The site on this target, an MGMT family protein from the TACK group of archaea, posed a problem of covering greasy surface while satisfying exposed backbone. Leucines and isoleucines on its helices and loops lay beside an N-terminal strand and main-chain groups available for hydrogen bonding. The binder was a nanobody, numbered sequentially along its chain rather than by an antibody scheme. All structures and binding effects here were computed, and none came from experiment.

Target sequence: MPLLVYQIKEGKIRRAKIEDYIEIVSAILQLIPEGRVSSYGSIAKALNVNPKLIGKIMKLNKHPIVYPCHRIIKSDGKIGGYSGPGGQKFKKMLLEFEGVKILKNDRVDLESFIDINDLCR

Starting nanobody: QVQLVESGGGLVQPGGSLRLSCAASGITFSRSIMGWYRQAPGKQRELVARSFPGGIIQYADSVKGRFTISRDNDKSTVYLQMNSLKPEDTAVYYCNIYGFPRSGSGTDSSWGQGTQVTVSS

In silico complex, binder last:
Amino acid sequence: MPLLVYQIKEGKIRRAKIEDYIEIVSAILQLIPEGRVSSYGSIAKALNVNPKLIGKIMKLNKHPIVYPCHRIIKSDGKIGGYSGPGGQKFKKMLLEFEGVKILKNDRVDLESFIDINDLCR
Amino acid sequence: QVQLVESGGGLVQPGGSLRLSCAASGITFSRSIMGWYRQAPGKQRELVARSFPGGIIQYADSVKGRFTISRDNDKSTVYLQMNSLKPEDTAVYYCNIYGFPRSGSGTDSSWGQGTQVTVSS
Repeated sequence: MPLLVYQIKEGKIRRAKIEDYIEIVSAILQLIPEGRVSSYGSIAKALNVNPKLIGKIMKLNKHPIVYPCHRIIKSDGKIGGYSGPGGQKFKKMLLEFEGVKILKNDRVDLESFIDINDLCR
Repeated sequence: QVQLVESGGGLVQPGGSLRLSCAASGITFSRSIMGWYRQAPGKQRELVARSFPGGIIQYADSVKGRFTISRDNDKSTVYLQMNSLKPEDTAVYYCNIYGFPRSGSGTDSSWGQGTQVTVSS
């Protein structure tokens, strides 16, 4: 079920295109503050898309400082991969520097987790 | 502090219309995720409509084609236009906002007090 775009001036609705998905994922990344993480699954559920699309968009991120894709982890709580320099080891180091507690087996402490799909928690 | 003020609920006949408003203060409105949720007696709260930054919109299947979410950044207000109302739309409707408060650090998720919508003959 594709997302819709509300064109405020015209009061009209259109179907979302790939550039809209890139824009919204980028905006969501900026809503995950330092010291917190979210997951591919939670973003995918919020947008009603396949998590693989979220992962693909993350790999296209040319500005990882502005759009902090290192703050996105796997649904099982494990840190997961990082397509930037230094791979998973660098991602782990960034998260720890930001104050994210990483437990054994590279699992992130749930206190740091933000569920984008269920913000009422 | 983030404050949300909901209005526009009431009693309406089947087939009628209502427009809900939710005015927000204390938060960076244009970059926030906003949503309308509803809870009928004895049921779990459910997402009705969600507005992402940039005018990207999601609807529950049960309200597609009948409800329209919109936002006015100048008034810091999110709306829910509800047309072709049915008795099963009867619920308390809550607005939610998630984003960066104008003061403080991190992100915040805030809820309105709710407004009753009753669809009955």

At the start, the nanobody's CDR2 loop paired with the target's backbone at Leu4 and Tyr6, while CDR1 and CDR3 met the surface around the target's Leu31 and Leu119. Each design was built on the running best and compared with it, beginning with the starting sequence. Swapped residues always belong to the nanobody.

The first design, Ile33→Val, shortened a CDR1 side chain that rested on the target's Leu31 and Leu119. The result was a large predicted loss, and the complex could not be modelled with confidence. Valine is only one carbon smaller, so the fit between the two leucines may have depended on isoleucine's full reach.

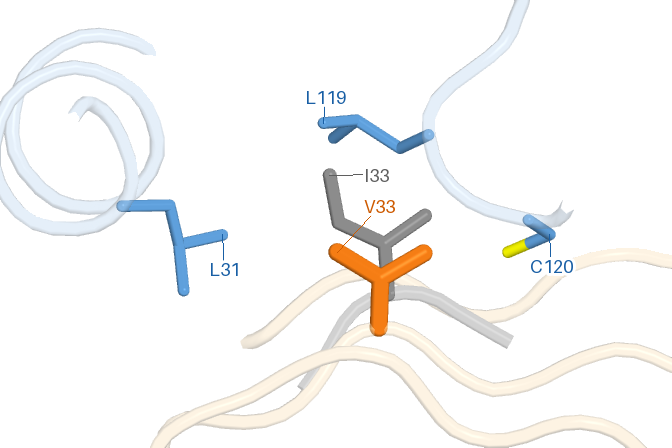
Ile33→Val near the target's Leu31, Leu119 and Cys120, with the old side chain in gray, the new one in orange and target residues in blue. These views use one predicted model apiece and draw its polar contacts as dashes; the description keeps to bonds found in a majority of the models.

Phe100→Glu replaced a CDR3 ring that lay against the target's Gln30, Leu31 and Pro33. The calculation disfavored it. Glutamate found no lasting partner, although the nanobody's Thr107 gained a hydrogen bond to the target's Leu31 backbone. A carboxylate probably made a poor cover for this largely nonpolar patch.

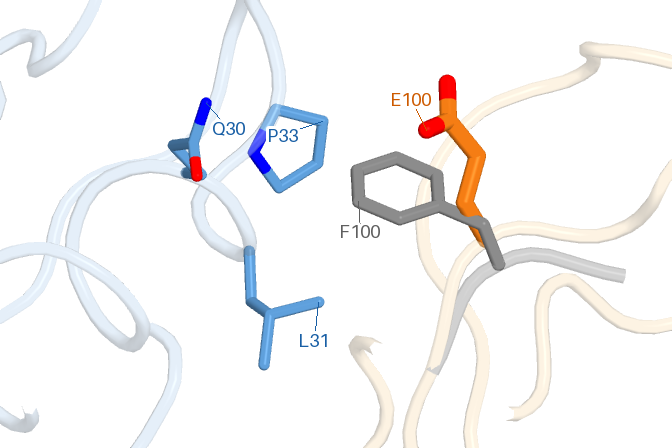
Phe100→Glu beside the target's Gln30, Leu31 and Pro33.

In Ile56→Asn + Asn96→Asp, the CDR2 isoleucine had contacted the target's Leu3 and Ile24, while the CDR3 asparagine only grazed its Leu119. The predicted effect was strongly negative, with no reliable binding geometry. Both swaps increased polarity beside hydrophobic residues, and either could have been responsible.

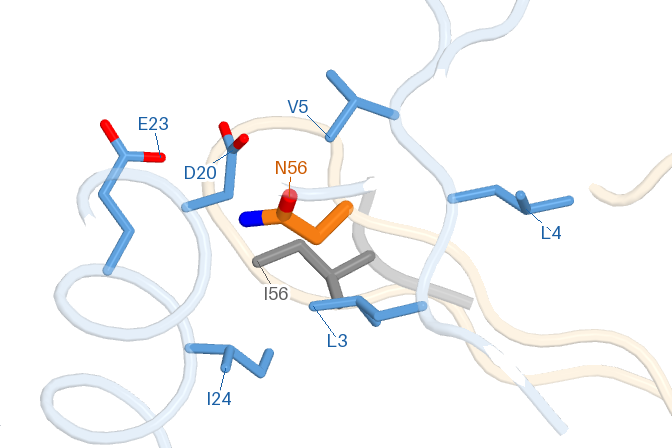
Ile56→Asn among the target's Leu3, Leu4, Val5, Asp20, Glu23 and Ile24.

Ile56→Val + Tyr98→Arg changed the same isoleucine along with a CDR3 tyrosine, which covered the target's Leu31 and Leu119 and hydrogen-bonded to the Leu31 backbone. This design was predicted to bind far more weakly, and its placement was uncertain. Lost bulk at 56 or a charge among the leucines could each explain that.

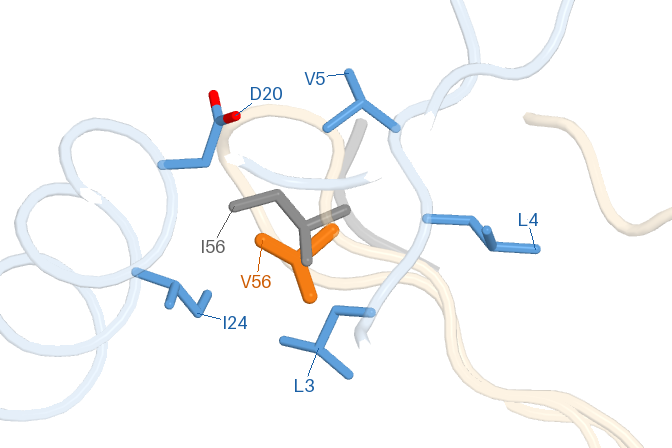
Ile56→Val, overlaid on the earlier design's pose, near the target's Leu3, Leu4, Val5, Asp20 and Ile24.

Phe52→Tyr added a hydroxyl to the CDR2 ring seated among the target's Ile24, Ile28, Ala46 and Leu47. It gave a predicted gain and became the running best. Tyrosine kept the contacts with Ile24 and Leu47 and hydrogen-bonded to the Ala46 backbone, while the nanobody's Arg50 gained a bond to the target's Ile116 backbone. The hydroxyl plausibly supplied a polar anchor while the ring preserved much of the packing.

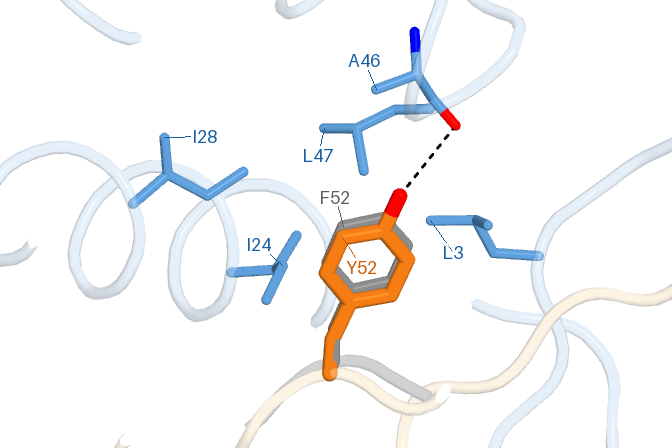
Phe52→Tyr with the target's Leu3, Ile24, Ile28, Ala46 and Leu47.

Tyr52→Ala + Ile57→Thr removed that ring and altered a CDR2 residue that paired with the target's Leu4 backbone and leaned on its Leu4 and Ile13. A large predicted loss followed, leaving no dependable model of the complex. Both swaps took away nonpolar surface, and this design could not separate their effects.

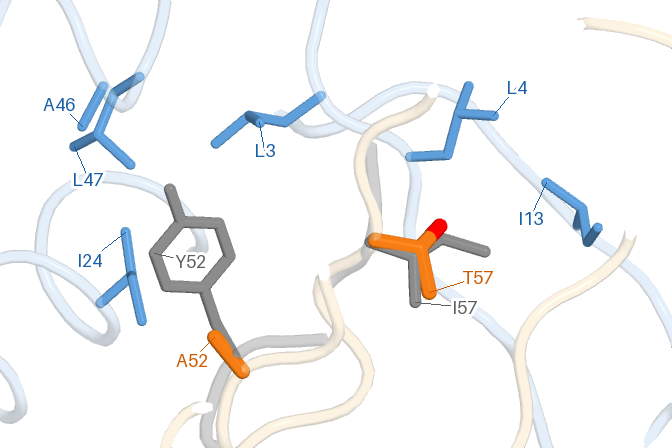
Tyr52→Ala + Ile57→Thr, overlaid on the earlier design's pose, with the target's Leu3, Leu4, Ile13, Ile24, Ala46 and Leu47.

Tyr98→Ile + Thr107→Ile involved two CDR3 residues. The tyrosine now touched the target's Ile114 as well as Leu31 and Leu119, and the threonine sat against its Pro33. The pair was heavily disfavored by the calculation, which found no convincing pose. Isoleucine lacks tyrosine's length and hydroxyl, a possible cause, though the swap at 107 may have contributed.

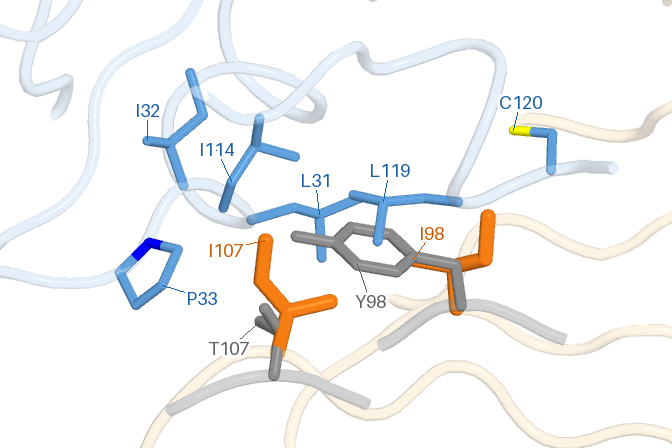
Tyr98→Ile + Thr107→Ile near the target's Leu31, Ile32, Pro33, Ile114, Leu119 and Cys120.

Gly55→Asn + Ser109→Ile replaced a CDR2 glycine paired with the target's Tyr6 backbone and a CDR3 serine bonded to its Leu119 backbone. The design was predicted to bind more tightly, and both swaps were carried forward. Asn55 kept the pairing and added contacts with the target's Tyr6 and Ile8. Ile109 settled against Leu119, whose backbone now bonded to the nanobody's Asn96. Extra buried surface at either position may have helped.

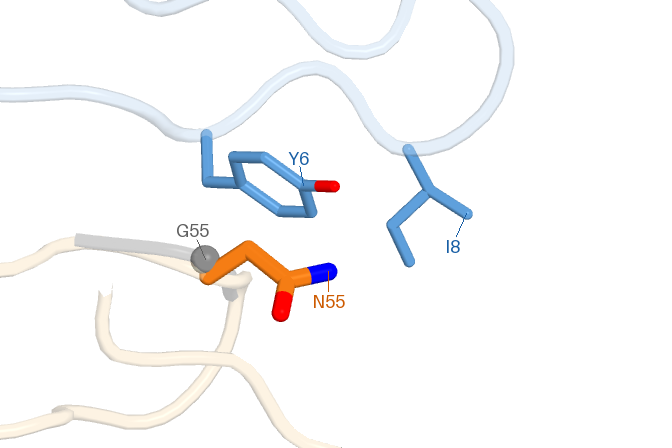
Gly55→Asn next to the target's Tyr6 and Ile8.

Tyr52→Ala was then made alone, removing a ring that in this running best touched the target's Leu3, Ile24 and Leu47. The predicted effect was sharply negative, and no trustworthy pose emerged. Losing the ring was therefore sufficient by itself, presumably because a methyl group left the hydrophobic hollow unfilled.

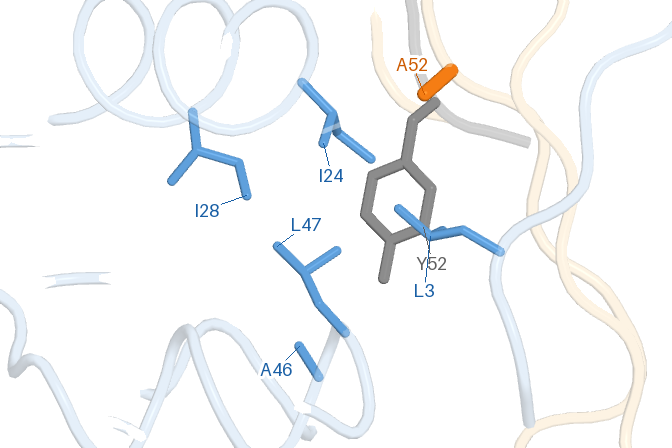
Tyr52→Ala amid the target's Leu3, Ile24, Ile28, Ala46 and Leu47.

Tyr98→Lys put a flexible amine where the tyrosine had covered the target's Leu31, Ile114 and Leu119 and bonded to the Leu31 backbone. Binding was predicted to be much weaker, with the nanobody's position unresolved. Together with the arginine and isoleucine designs, this suggested that a broad ring suited the spot better than a charged or branched chain.

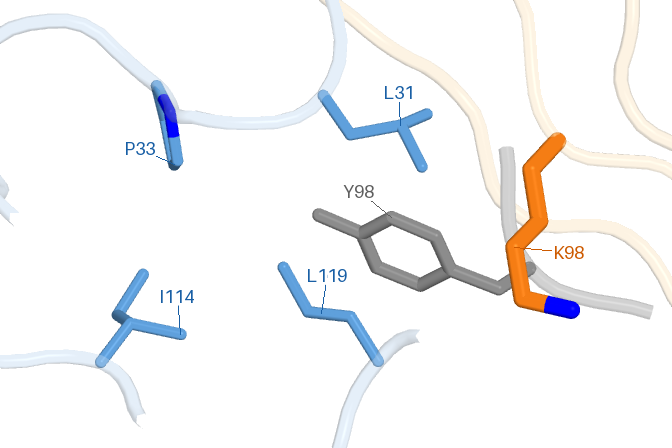
Tyr98→Lys facing the target's Leu31, Pro33, Ile114 and Leu119.

Asn55→His + Ser105→Val exchanged the asparagine beside the target's Tyr6 and Ile8, plus a CDR3 serine with no persistent target contact. Predicted binding was essentially unchanged, so the running best stood. Histidine reproduced the backbone pairing and both side-chain contacts, and valine stayed clear of the target, which likely explained the tie.

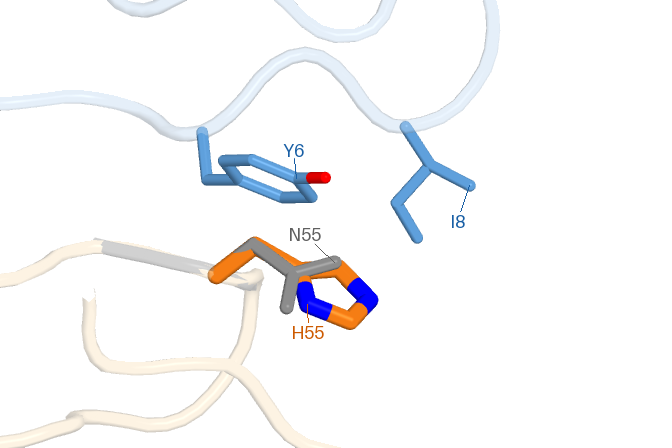
Asn55→His alongside the target's Tyr6 and Ile8.

Tyr98→Phe deleted only the hydroxyl from the residue bonded to the target's Leu31 backbone. This produced a predicted loss. The ring still met the target's Leu31 and Leu119, but its hydrogen bond and Ile114 contact disappeared. The nanobody's Phe100 and Thr107 shifted from the target's Pro33 toward Gln30 and Leu31, and its Ile33 lost contact with Leu119. The hydroxyl apparently helped hold this whole cluster in register.

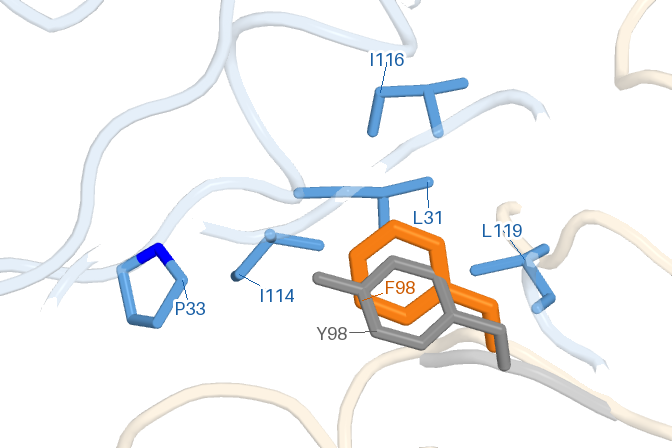
Tyr98→Phe with the target's Leu31, Pro33, Ile114, Ile116 and Leu119.

In Ile56→Asp + Tyr59→His, the isoleucine had touched the target's Leu3, Asp20 and Ile24, and the CDR2 tyrosine its Leu4. The calculation strongly disfavored the combination and could not place it reliably. A carboxylate among nonpolar residues and near the target's Asp20 was a likely liability, although the histidine's share remained unknown.

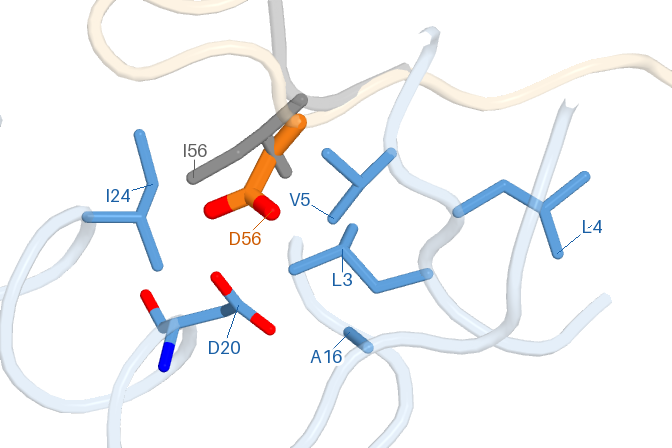
Ile56→Asp, overlaid on the earlier design's pose, near the target's Leu3, Leu4, Val5, Ala16, Asp20 and Ile24.

Phe100→Leu + Thr107→Ala trimmed two CDR3 residues that both lay on the target's Pro33, with the phenylalanine also reaching its Leu31. The predicted loss was large. Both new side chains merely brushed the surface, and the nanobody's Tyr98 lost contact with the target's Ile114. The smaller pair probably could not cover the patch.

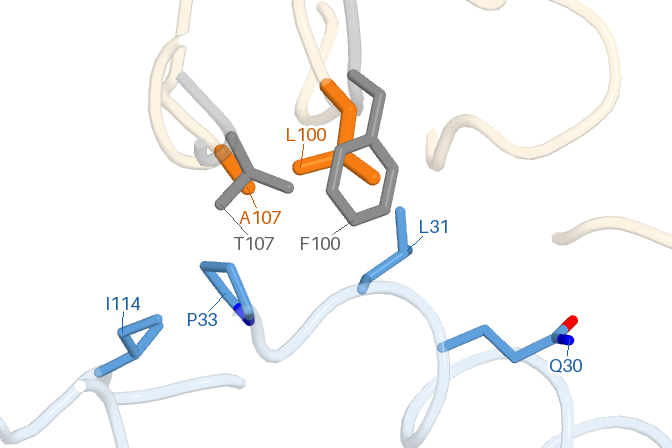
Phe100→Leu + Thr107→Ala over the target's Gln30, Leu31, Pro33 and Ile114.

Ile56→Leu + Tyr59→Ala returned to the isoleucine against the target's Leu3, Asp20 and Ile24 and the tyrosine against its Leu4. It was favored by the calculation and became the running best. Leu56 retained those contacts and also reached the target's Val5, Ala59 only skimmed its Met1, and the nanobody's Ile57 gained contact with its Tyr6. Leucine's shape may have fitted better, or removing the ring may have let the strands settle together.

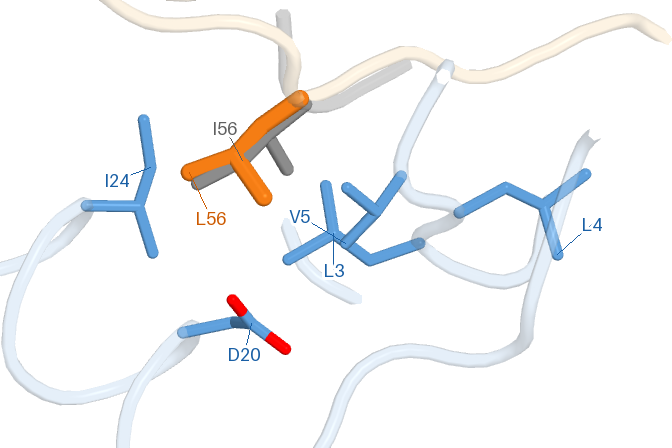
Ile56→Leu among the target's Leu3, Leu4, Val5, Asp20 and Ile24.

Asn55→Ile + Ile57→Leu changed both residues that paired with the target's strand. The asparagine also touched the target's Ile8, and the isoleucine its Leu4 and Tyr6. The predicted effect was negative. Both backbone pairings survived, but Ile55 met Val5 instead of Ile8, Leu57 lost its packing against Leu4, and the nanobody's Thr68 lost the target's Tyr6. Altered branching at either position may have loosened the fit.

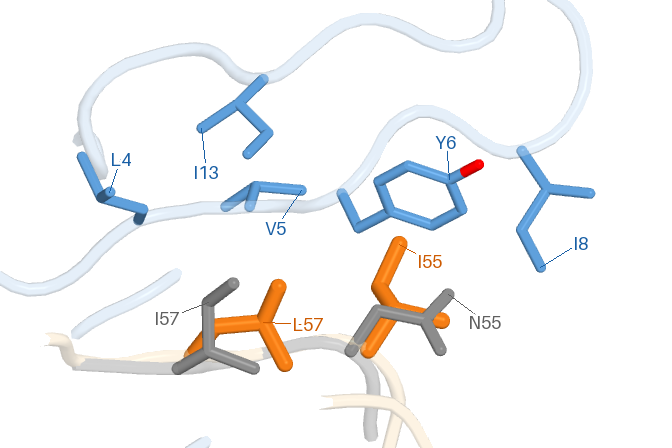
Asn55→Ile + Ile57→Leu along the target's Leu4, Val5, Tyr6, Ile8 and Ile13.

The best design overall carried Phe52→Tyr + Gly55→Asn + Ile56→Leu + Tyr59→Ala + Ser109→Ile. It was predicted to bind far more tightly than the starting nanobody, and its interface was modelled with confidence.

Best design: QVQLVESGGGLVQPGGSLRLSCAASGITFSRSIMGWYRQAPGKQRELVARSYPGNLIQAADSVKGRFTISRDNDKSTVYLQMNSLKPEDTAVYYCNIYGFPRSGSGTDISWGQGTQVTVSS

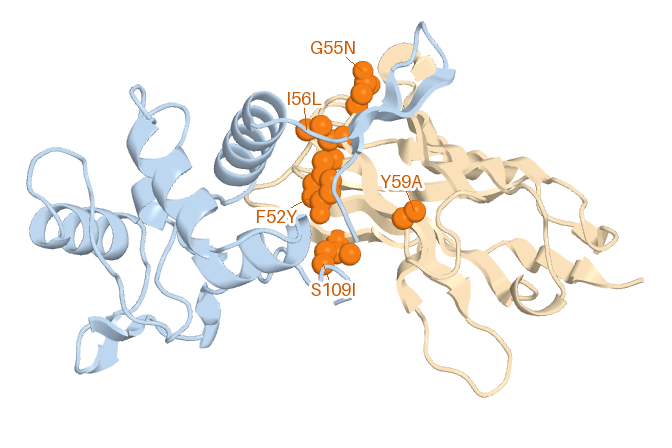
The whole complex, with the target in pale blue, the nanobody in pale orange and side chains that differ from the start as orange spheres.

Against this target, the predictions favored tyrosine at nanobody positions 52 and 98, each combining a ring on hydrophobic side chains with a hydrogen bond to the target's backbone, at Ala46 and Leu31 respectively. Around the target's Leu31, Pro33 and Leu119, they favored full-sized nonpolar cover from the nanobody's Ile33 and Phe100, with Thr107 alongside and Ile109 as part of a beneficial pair. Along the target's N-terminal strand, the preferred CDR2 kept its backbone pairing, with asparagine or histidine at 55, leucine at 56 and isoleucine at 57. A ring at 59 appeared dispensable, though all these CDR2 strand preferences came from paired swaps.

The calculations argued against shrinking the side chains at 33 or 52, dropping the hydroxyl at 98, or placing charge at 98 or 100. Less directly, they also disfavored smaller or polar residues at 56 and trimming 100 and 107 together. What they favored was close hydrophobic packing, with polar groups placed where the target's backbone could meet them.